Reviewing a minibinder against a bacterial Rrf2 family protein

The starting design is a helical minibinder of 87 residues that lays its third and fourth helices against the target, a putative Rrf2 family DNA-binding protein from bacteria. The structures and every effect on binding described here are computed predictions, not laboratory measurements.

Target sequence: MRLEITQRADLAVRALVVLHRAPTRLKSVDLAAALGTTAGFVPQVMGPLVREGWVRSVPGPTGGYEPVRDIDALNVLDVVEAVDGPTDSGRCVVADRPCAATEPCALHVAWGRARRELVTSLKTMSVGALAVTT

Starting design: SRFLRAFRRLSPKAQRIILDFARRILRKNGGDLEKAEDDLYDFYSSLYMRVYLEAGYGDRPYEEQENFYEFFDILYESPEAVFEYLQ

Modelled complex:
């Protein structure tokens, strides 16, 4: 069992930071270079961000990706969940079944606490803050 | 083939968008496969995004999203395969 962010989610957060800093629209090849990935993988990273309305995909050879307004305040949790889905599955860590509120598994309390701390930390991180500190 | 198996797992709408796109590129280039492949690379992200959004893959179960990712990986690696399929 792991408390980790997928490669796609990590790259999505980093892509928003890169676009936030960039003076112009970036093509897939430019984002790939900045992210240390391939141009073929970039659309997999960007798809959820475009679907959420945080990034605009401009089609064609002169196109690329650009941030839509106000991504400065966008928090990391929202980005991670757009890419990976909700961080709380509602499932028991031990039994891989829905945890009942009245009969939680042995690890339910500890796992719930660790998860809440991760969620809180990610909610307090913003793209704008990451753009300044990284 | 890897291409055909991956293509057939896509939704009918995704299949139509991909083939309509491939036909337009091939026609635009007068049947010249090298030029069509170059154009496909230039429009790869655009095609990806159009299929992803219009066929609603972001809302599908994980397995269907993985089928979508696998197909586009194959298309990126072997773009000629889509034009061979049109034969």
């Amino acid at each position: 069992m792991r408390l980790e962010i997928t490669q796609r989610a990590d790259l999505a957060v980093r892509a928003l930071v890169v676009l936030h800093r960039a003076p112009t629209r970036l093509k897939s090849v430019d984002l790939a270079a900045a992210l240390g990935t391939t141009a073929g993988f970039v659309p997999q990273v960007m798809g959820p961000l475009v679907r959420e309305g945080w990034v605009r995909s401009v089609p064609g050879p002169t196109g690329g990706y650009e941030p839509v307004r106000d991504i400065d305040a966008l928090n990391v949790l929202d980005v991670v969940e757009a890419v990976d889905g909700p961080t709380d599955s509602g499932r028991c860590v031990v039994a891989d079944r829905p945890c009942a509120a009245t009969e939680p598994c042995a690890l339910h309390v500890a796992w719930g606490r660790a998860r809440r701390e991760l969620v809180t930390s990610l909610k307090t991180m913003s793209v704008g803050a990451l753009a300044v500190t990284t | 083939s890897r291409f055909l198996r991956a293509f057939r797992r896509l939704s009918p709408k995704a299949q139509r968008i991909i083939l309509d796109f491939a036909r337009r590129i091939l026609r635009k280039n007068g049947g010249d496969l090298e030029k069509a492949e170059d154009d496909l690379y230039d429009f790869y992200s655009s095609l990806y995004m159009r299929v992803y959004l219009e066929a609603g893959y972001g809302d599908r179960p994980y397995e269907e999203q993985e089928n979508f990712y696998e197909f586009f990986d194959i298309l990126y690696e072997s773009p000629e395969a889509v034009f061979e399929y049109l034969q």

The binder's third helix runs across a target helix bearing Gly40, Pro43, Gln44, Gly47, Val50 and Arg51, and also meets the target loop of Pro59, Gly60 and Pro61. The fourth helix reaches the target's Arg8, Gly40 and Gln44. Each candidate is compared with the parent sequence, meaning the best design up to that point, and all swaps are in the binder.

The first candidate is M49I. The binder's Met49, on the third helix, rests against the target's Pro43, Met46, Gly47, Val50 and Tyr65. The predicted verdict on binding is much worse, and no reliable placement emerges. Isoleucine is shorter and branches near the backbone, so it may fit this patch poorly as the starting design presents it.

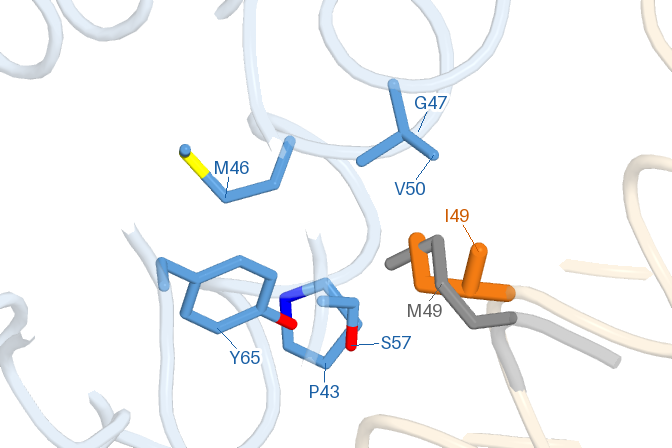
M49I with the target's Pro43, Met46, Gly47, Val50, Ser57 and Tyr65, showing the old side chain in gray, the new one in orange and target residues in blue. Dashes in these pictures mark polar contacts in a single prediction; the text follows the consensus of the predictions, so the two can differ.

M49W puts tryptophan on that same nonpolar patch. The outcome is a large predicted loss of binding, with the complex left uncertain. A broad, rigid ring is probably hard to fit where methionine can bend.

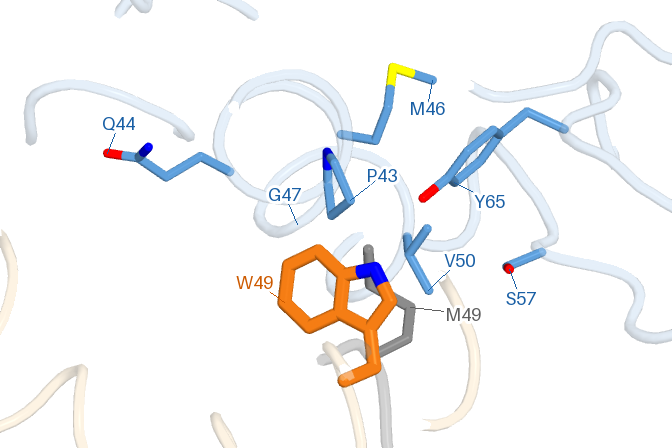
M49W with the target's Pro43, Gln44, Met46, Gly47, Val50, Ser57 and Tyr65.

M49R replaces the methionine with another long, flexible side chain. Once the swap is made, the binder is expected to grip far more loosely than the parent sequence. It finds no settled position, plausibly because a positive charge is costly to bury among nonpolar groups.

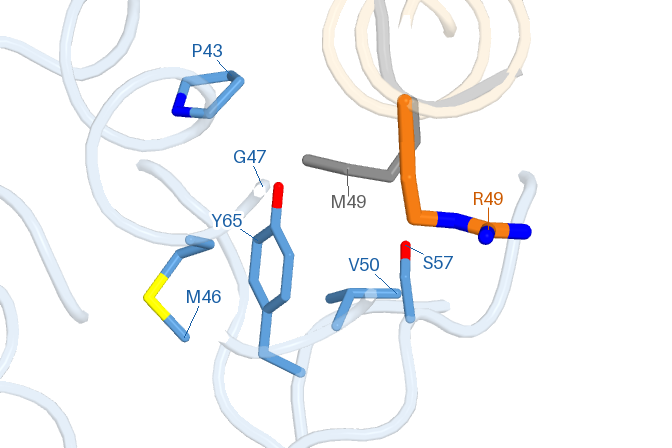
M49R laid onto the earlier design's pose, with the target's Pro43, Met46, Gly47, Val50, Ser57 and Tyr65.

Y44P/Y76W changes two binder tyrosines: Tyr44 lies on the target's Gly40 and Pro43, and Tyr76 on Gly40. Predicted binding worsens sharply, and the docking becomes unreliable. Proline tends to disrupt a helix and tryptophan adds bulk, but their effects cannot be separated here.

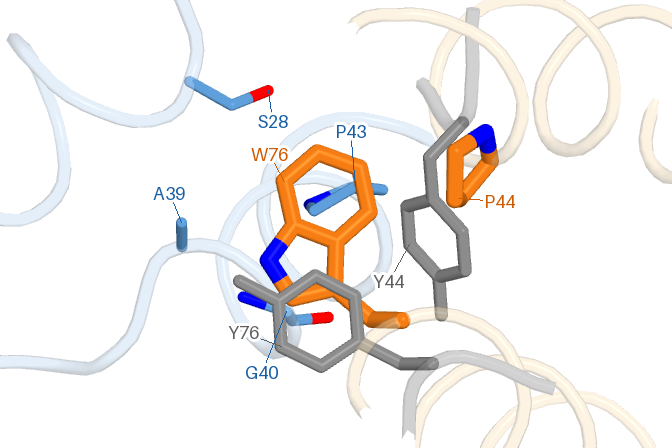
Y44P/Y76W with the target's Ser28, Ala39, Gly40 and Pro43.

F43W/Y52D alters two sites on the third helix. The binder's Phe43 covers the target's Gly60 and Pro61, while its Tyr52 leans on Gly47 and Arg51. The outcome is a predicted gain in binding, and this becomes the parent sequence. Trp43 covers the same loop residues, and Asp52 forms a salt bridge with Arg51, which loses its contact with the binder's Leu53 and its salt bridge to the binder's Asp59. The broader ring or the relocated charge pair could be responsible, or both.

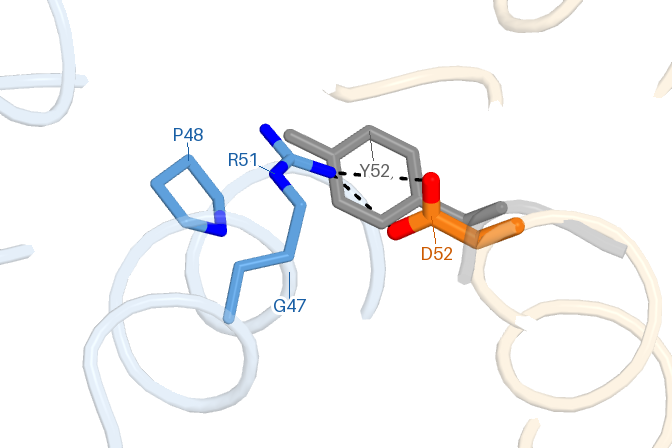
Y52D with the target's Gly47, Pro48 and Arg51.

S46W swaps the binder's Ser46, which touches the target's Pro59 and hydrogen bonds to the backbone of Gly60. The binder is expected to hold far more loosely, and no dependable pose results. Tryptophan removes the hydroxyl and probably crowds the loop.

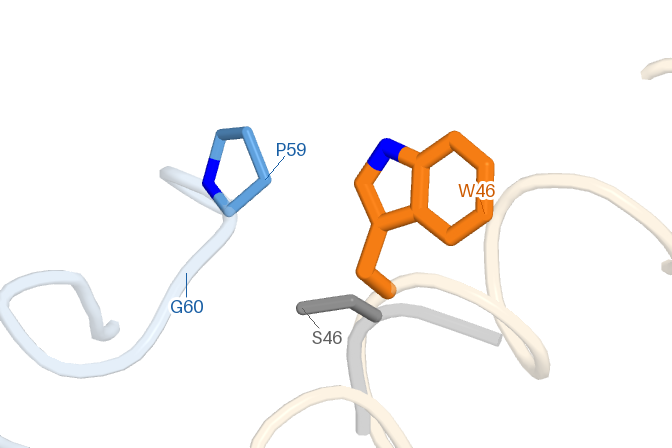
S46W with the target's Pro59 and Gly60.

S46M/Y48S changes that serine along with the binder's Tyr48, which lies over the target's Pro43 and Gln44. The computed verdict is much worse, with no clear binding arrangement. The pair gives up both a hydrogen bond and an aromatic surface, and either loss might be enough.

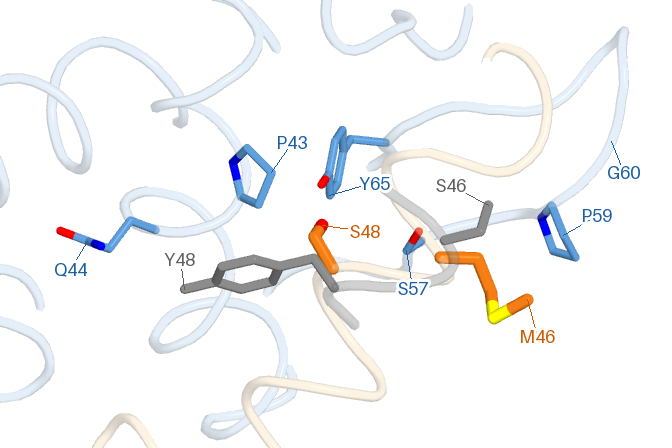
S46M/Y48S with the target's Pro43, Gln44, Ser57, Pro59, Gly60 and Tyr65.

D52N turns the binder aspartate paired with the target's Arg51 into an amide. The result is a large predicted loss of binding, and the binder's position is no longer well defined. Asparagine has nearly the same shape, which suggests that the negative charge matters in this parent sequence.

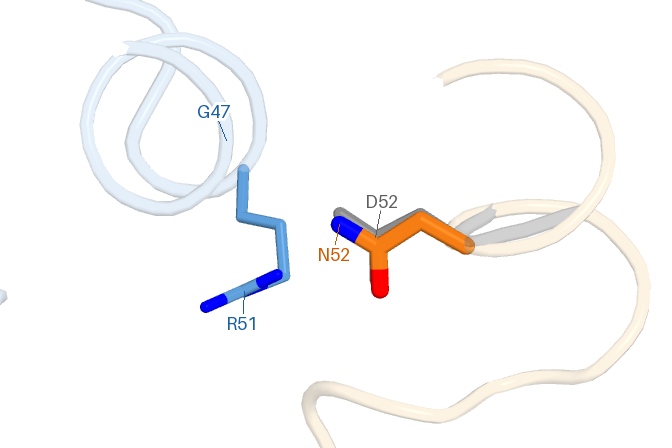
D52N laid onto the earlier design's pose, with the target's Gly47 and Arg51.

G58Y swaps a binder loop glycine that only grazes the target's Arg51. The modelled grip becomes far looser, with no trustworthy complex. So faint a contact does not explain this, though the loop may need backbone angles that glycine adopts most easily.

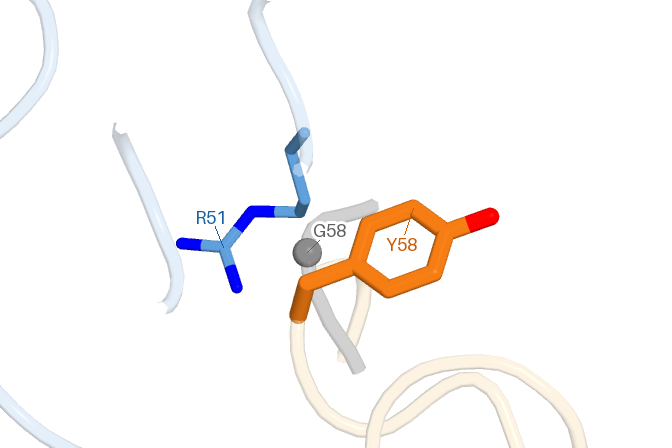
G58Y with the target's Arg51.

W43N/Y48V replaces the binder rings that cover the target's Gly60 and Pro61 and its Pro43 and Gln44, respectively. Predicted binding is much worse, and the placement is uncertain. Both side chains shrink and probably cover less surface, but neither can be blamed individually.

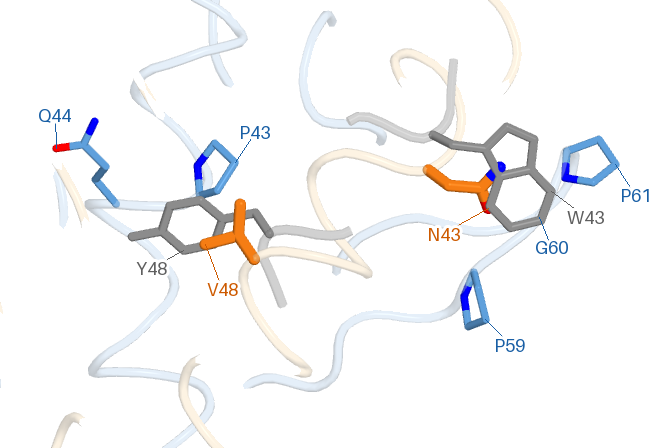
W43N/Y48V with the target's Pro43, Gln44, Pro59, Gly60 and Pro61.

W43I changes only the ring over the target's Gly60 and Pro61. The outcome is a large computed loss of binding, again without a credible pose. Nonpolar character alone seems insufficient, perhaps because a flat aromatic face lies better against glycine and proline.

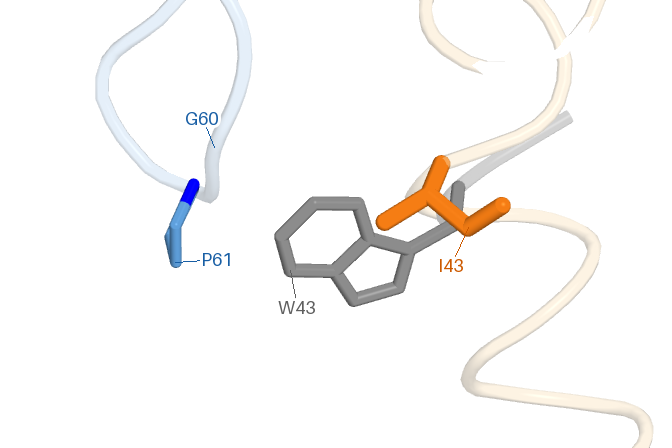
W43I with the target's Gly60 and Pro61.

K28A swaps a lysine on the binder's second helix that has no persistent contact with the target. The binder is expected to grip more tightly, and the swap joins the parent sequence. Ala28 makes no lasting contact either, so the interface offers no explanation. Alanine may stabilize the helix, or removing a positive charge may help near an arginine-bearing surface.

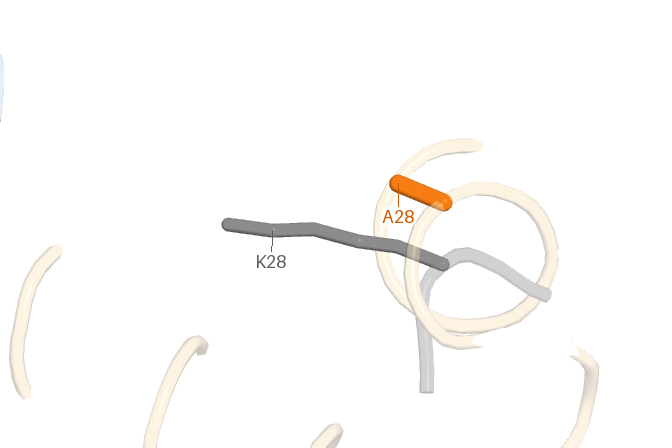
K28A, with no target residue close enough to be drawn.

S46Y returns to the binder serine beside the target's Pro59 and Gly60. The predicted verdict is much worse, and the binder has no secure placement. Tyrosine keeps a hydroxyl but holds it much farther out, so this position probably needs a small side chain.

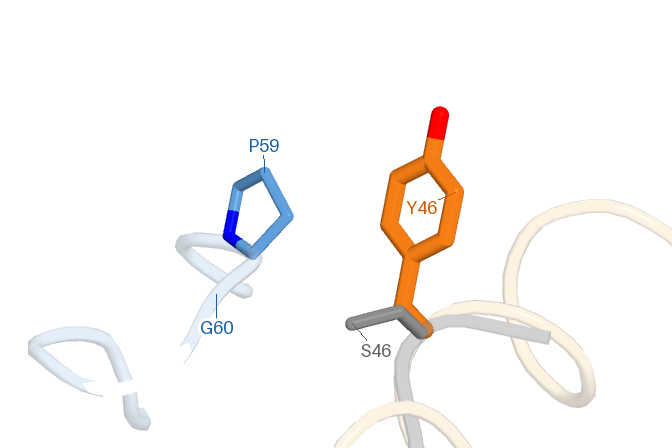
S46Y with the target's Pro59 and Gly60.

D73E lengthens the binder's Asp73, on the fourth helix, which hydrogen bonds to the target's Gln44. The outcome is no real change in predicted binding, and the parent sequence keeps aspartate. Glu73 makes the same hydrogen bond, so the site appears to accept either acid.

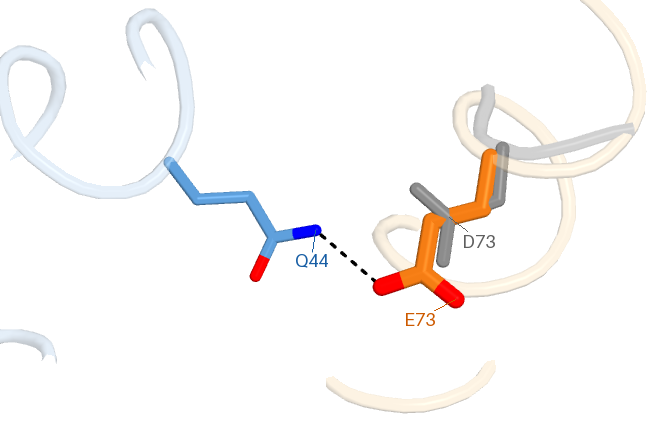
D73E with the target's Gln44.

Y76N replaces the binder ring lying on the target's Gly40. The binder is expected to hold much more loosely. Asn76 hardly reaches Gly40, and a contact between the binder's Asp42 and the target's Pro61 also disappears. Glycine leaves the helix backbone exposed, and asparagine is probably too short to cover it.

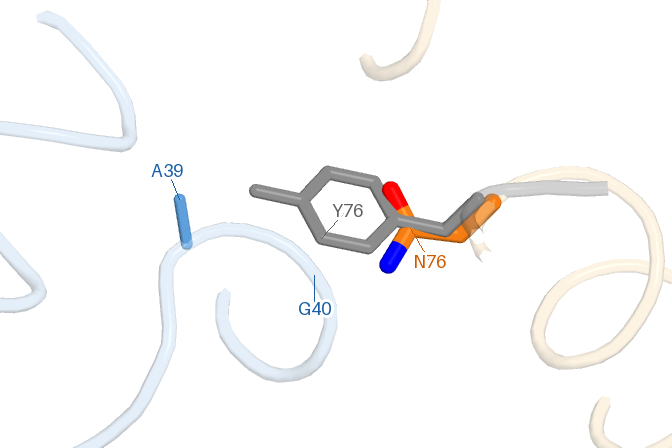
Y76N with the target's Ala39 and Gly40.

Y44T swaps the other binder tyrosine on the target's Gly40, the one that also touches Pro43. Computed binding worsens greatly, and no convincing complex forms. Like proline earlier, threonine removes the ring and suits a helix less well, and either change could contribute.

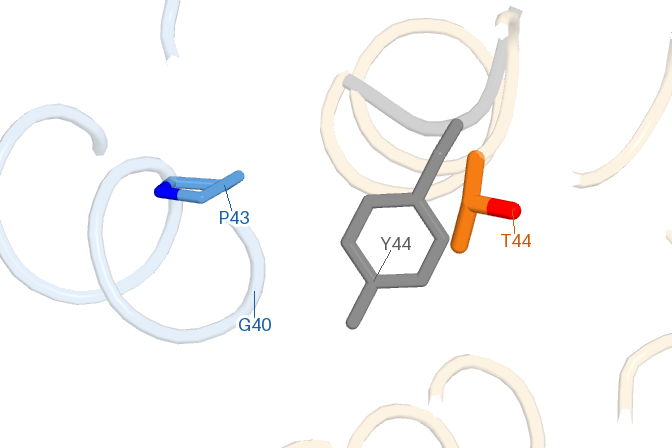
Y44T laid onto the earlier design's pose, with the target's Gly40 and Pro43.

Y69E puts an acid in place of the binder's Tyr69, which rests on the target's Arg8 and Gln44. The outcome is a large predicted loss of binding. Glu69 still touches Gln44 and forms a salt bridge with Arg8, but the binder's Glu66 loses its own bridge to that arginine. The swap seems merely to exchange one charge partner for another while giving up the ring.

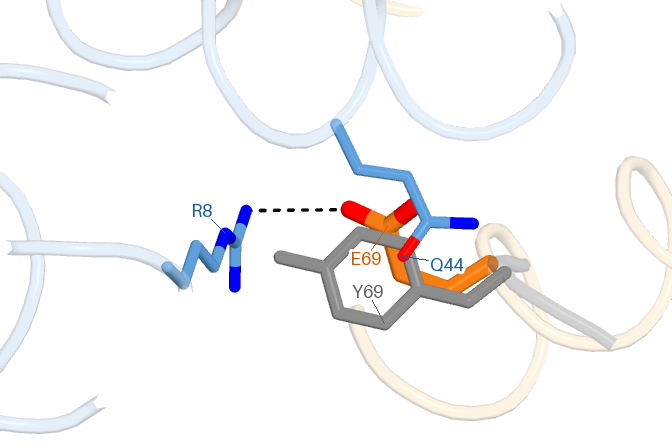
Y69E with the target's Arg8 and Gln44.

M49I is now made in the parent sequence carrying K28A/F43W/Y52D, where Met49 still meets the target's Pro43, Met46, Gly47, Val50 and Tyr65. The binder is expected to grip more tightly, and the swap is kept. Ile49 sits against the target's Val50, Ser57 and Tyr65, and the binder's Leu53 regains its contact with Arg51. The same swap fared very badly in the starting design, so its value depends on the rest of the sequence. The intervening swaps may let the helix settle in a way that suits isoleucine, though which of them matters is unknown.

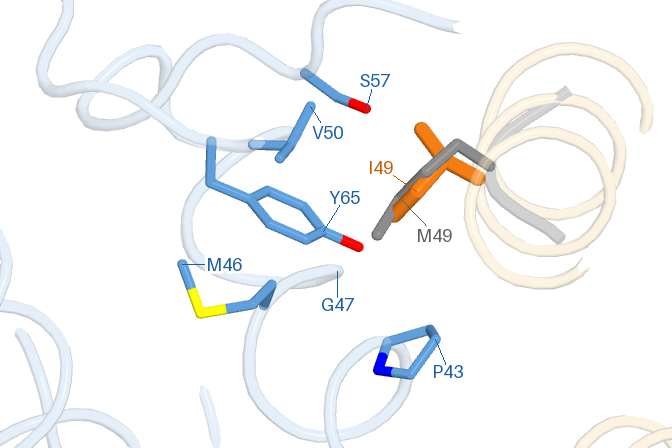
M49I with the target's Pro43, Met46, Gly47, Val50, Ser57 and Tyr65.

The best design overall is therefore K28A/F43W/M49I/Y52D. It is predicted to bind far better than the starting design, and its interface is modelled with confidence.

Final design: SRFLRAFRRLSPKAQRIILDFARRILRANGGDLEKAEDDLYDWYSSLYIRVDLEAGYGDRPYEEQENFYEFFDILYESPEAVFEYLQ

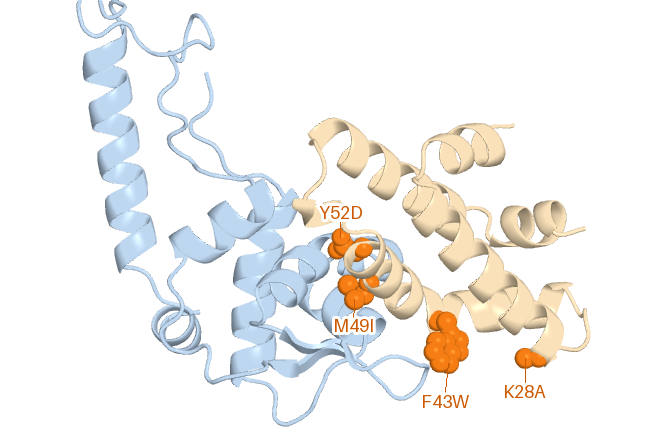
The whole final complex, with the target in pale blue, the binder in pale orange and side chains that differ from the start as orange spheres.

The predictions favor a binder that covers this target's glycine- and proline-rich surface with aromatic rings. That means tryptophan at binder position 43 over the Pro59 to Pro61 loop, tyrosines at 44 and 76 over Gly40, and tyrosine at 69 against Arg8 and Gln44. Binder Tyr48, over the target's Pro43 and Gln44, probably belongs with them, although it was only changed in pairs. Binder position 49 favors a medium-sized nonpolar side chain facing the target's Val50 and Tyr65, with isoleucine preferred over methionine only once the other retained swaps are present.

Among polar contacts, the predictions favor a small serine at binder position 46 for the target's Gly60 backbone, aspartate at 52 for Arg51, and either acid at 73 for Gln44. The binder's Ser45, bonded to the target's Ser28 and Tyr65, and its Glu66, paired with Arg8, also contribute contacts but were never varied. Glycine at binder position 58 and alanine at 28 are favored despite little or no contact. The changes to avoid are bulk at 46, a large ring or positive charge at 49, neutralizing Asp52, shrinking the rings over the target's glycines, and trading Tyr69 for an acid when Arg8 already has a partner.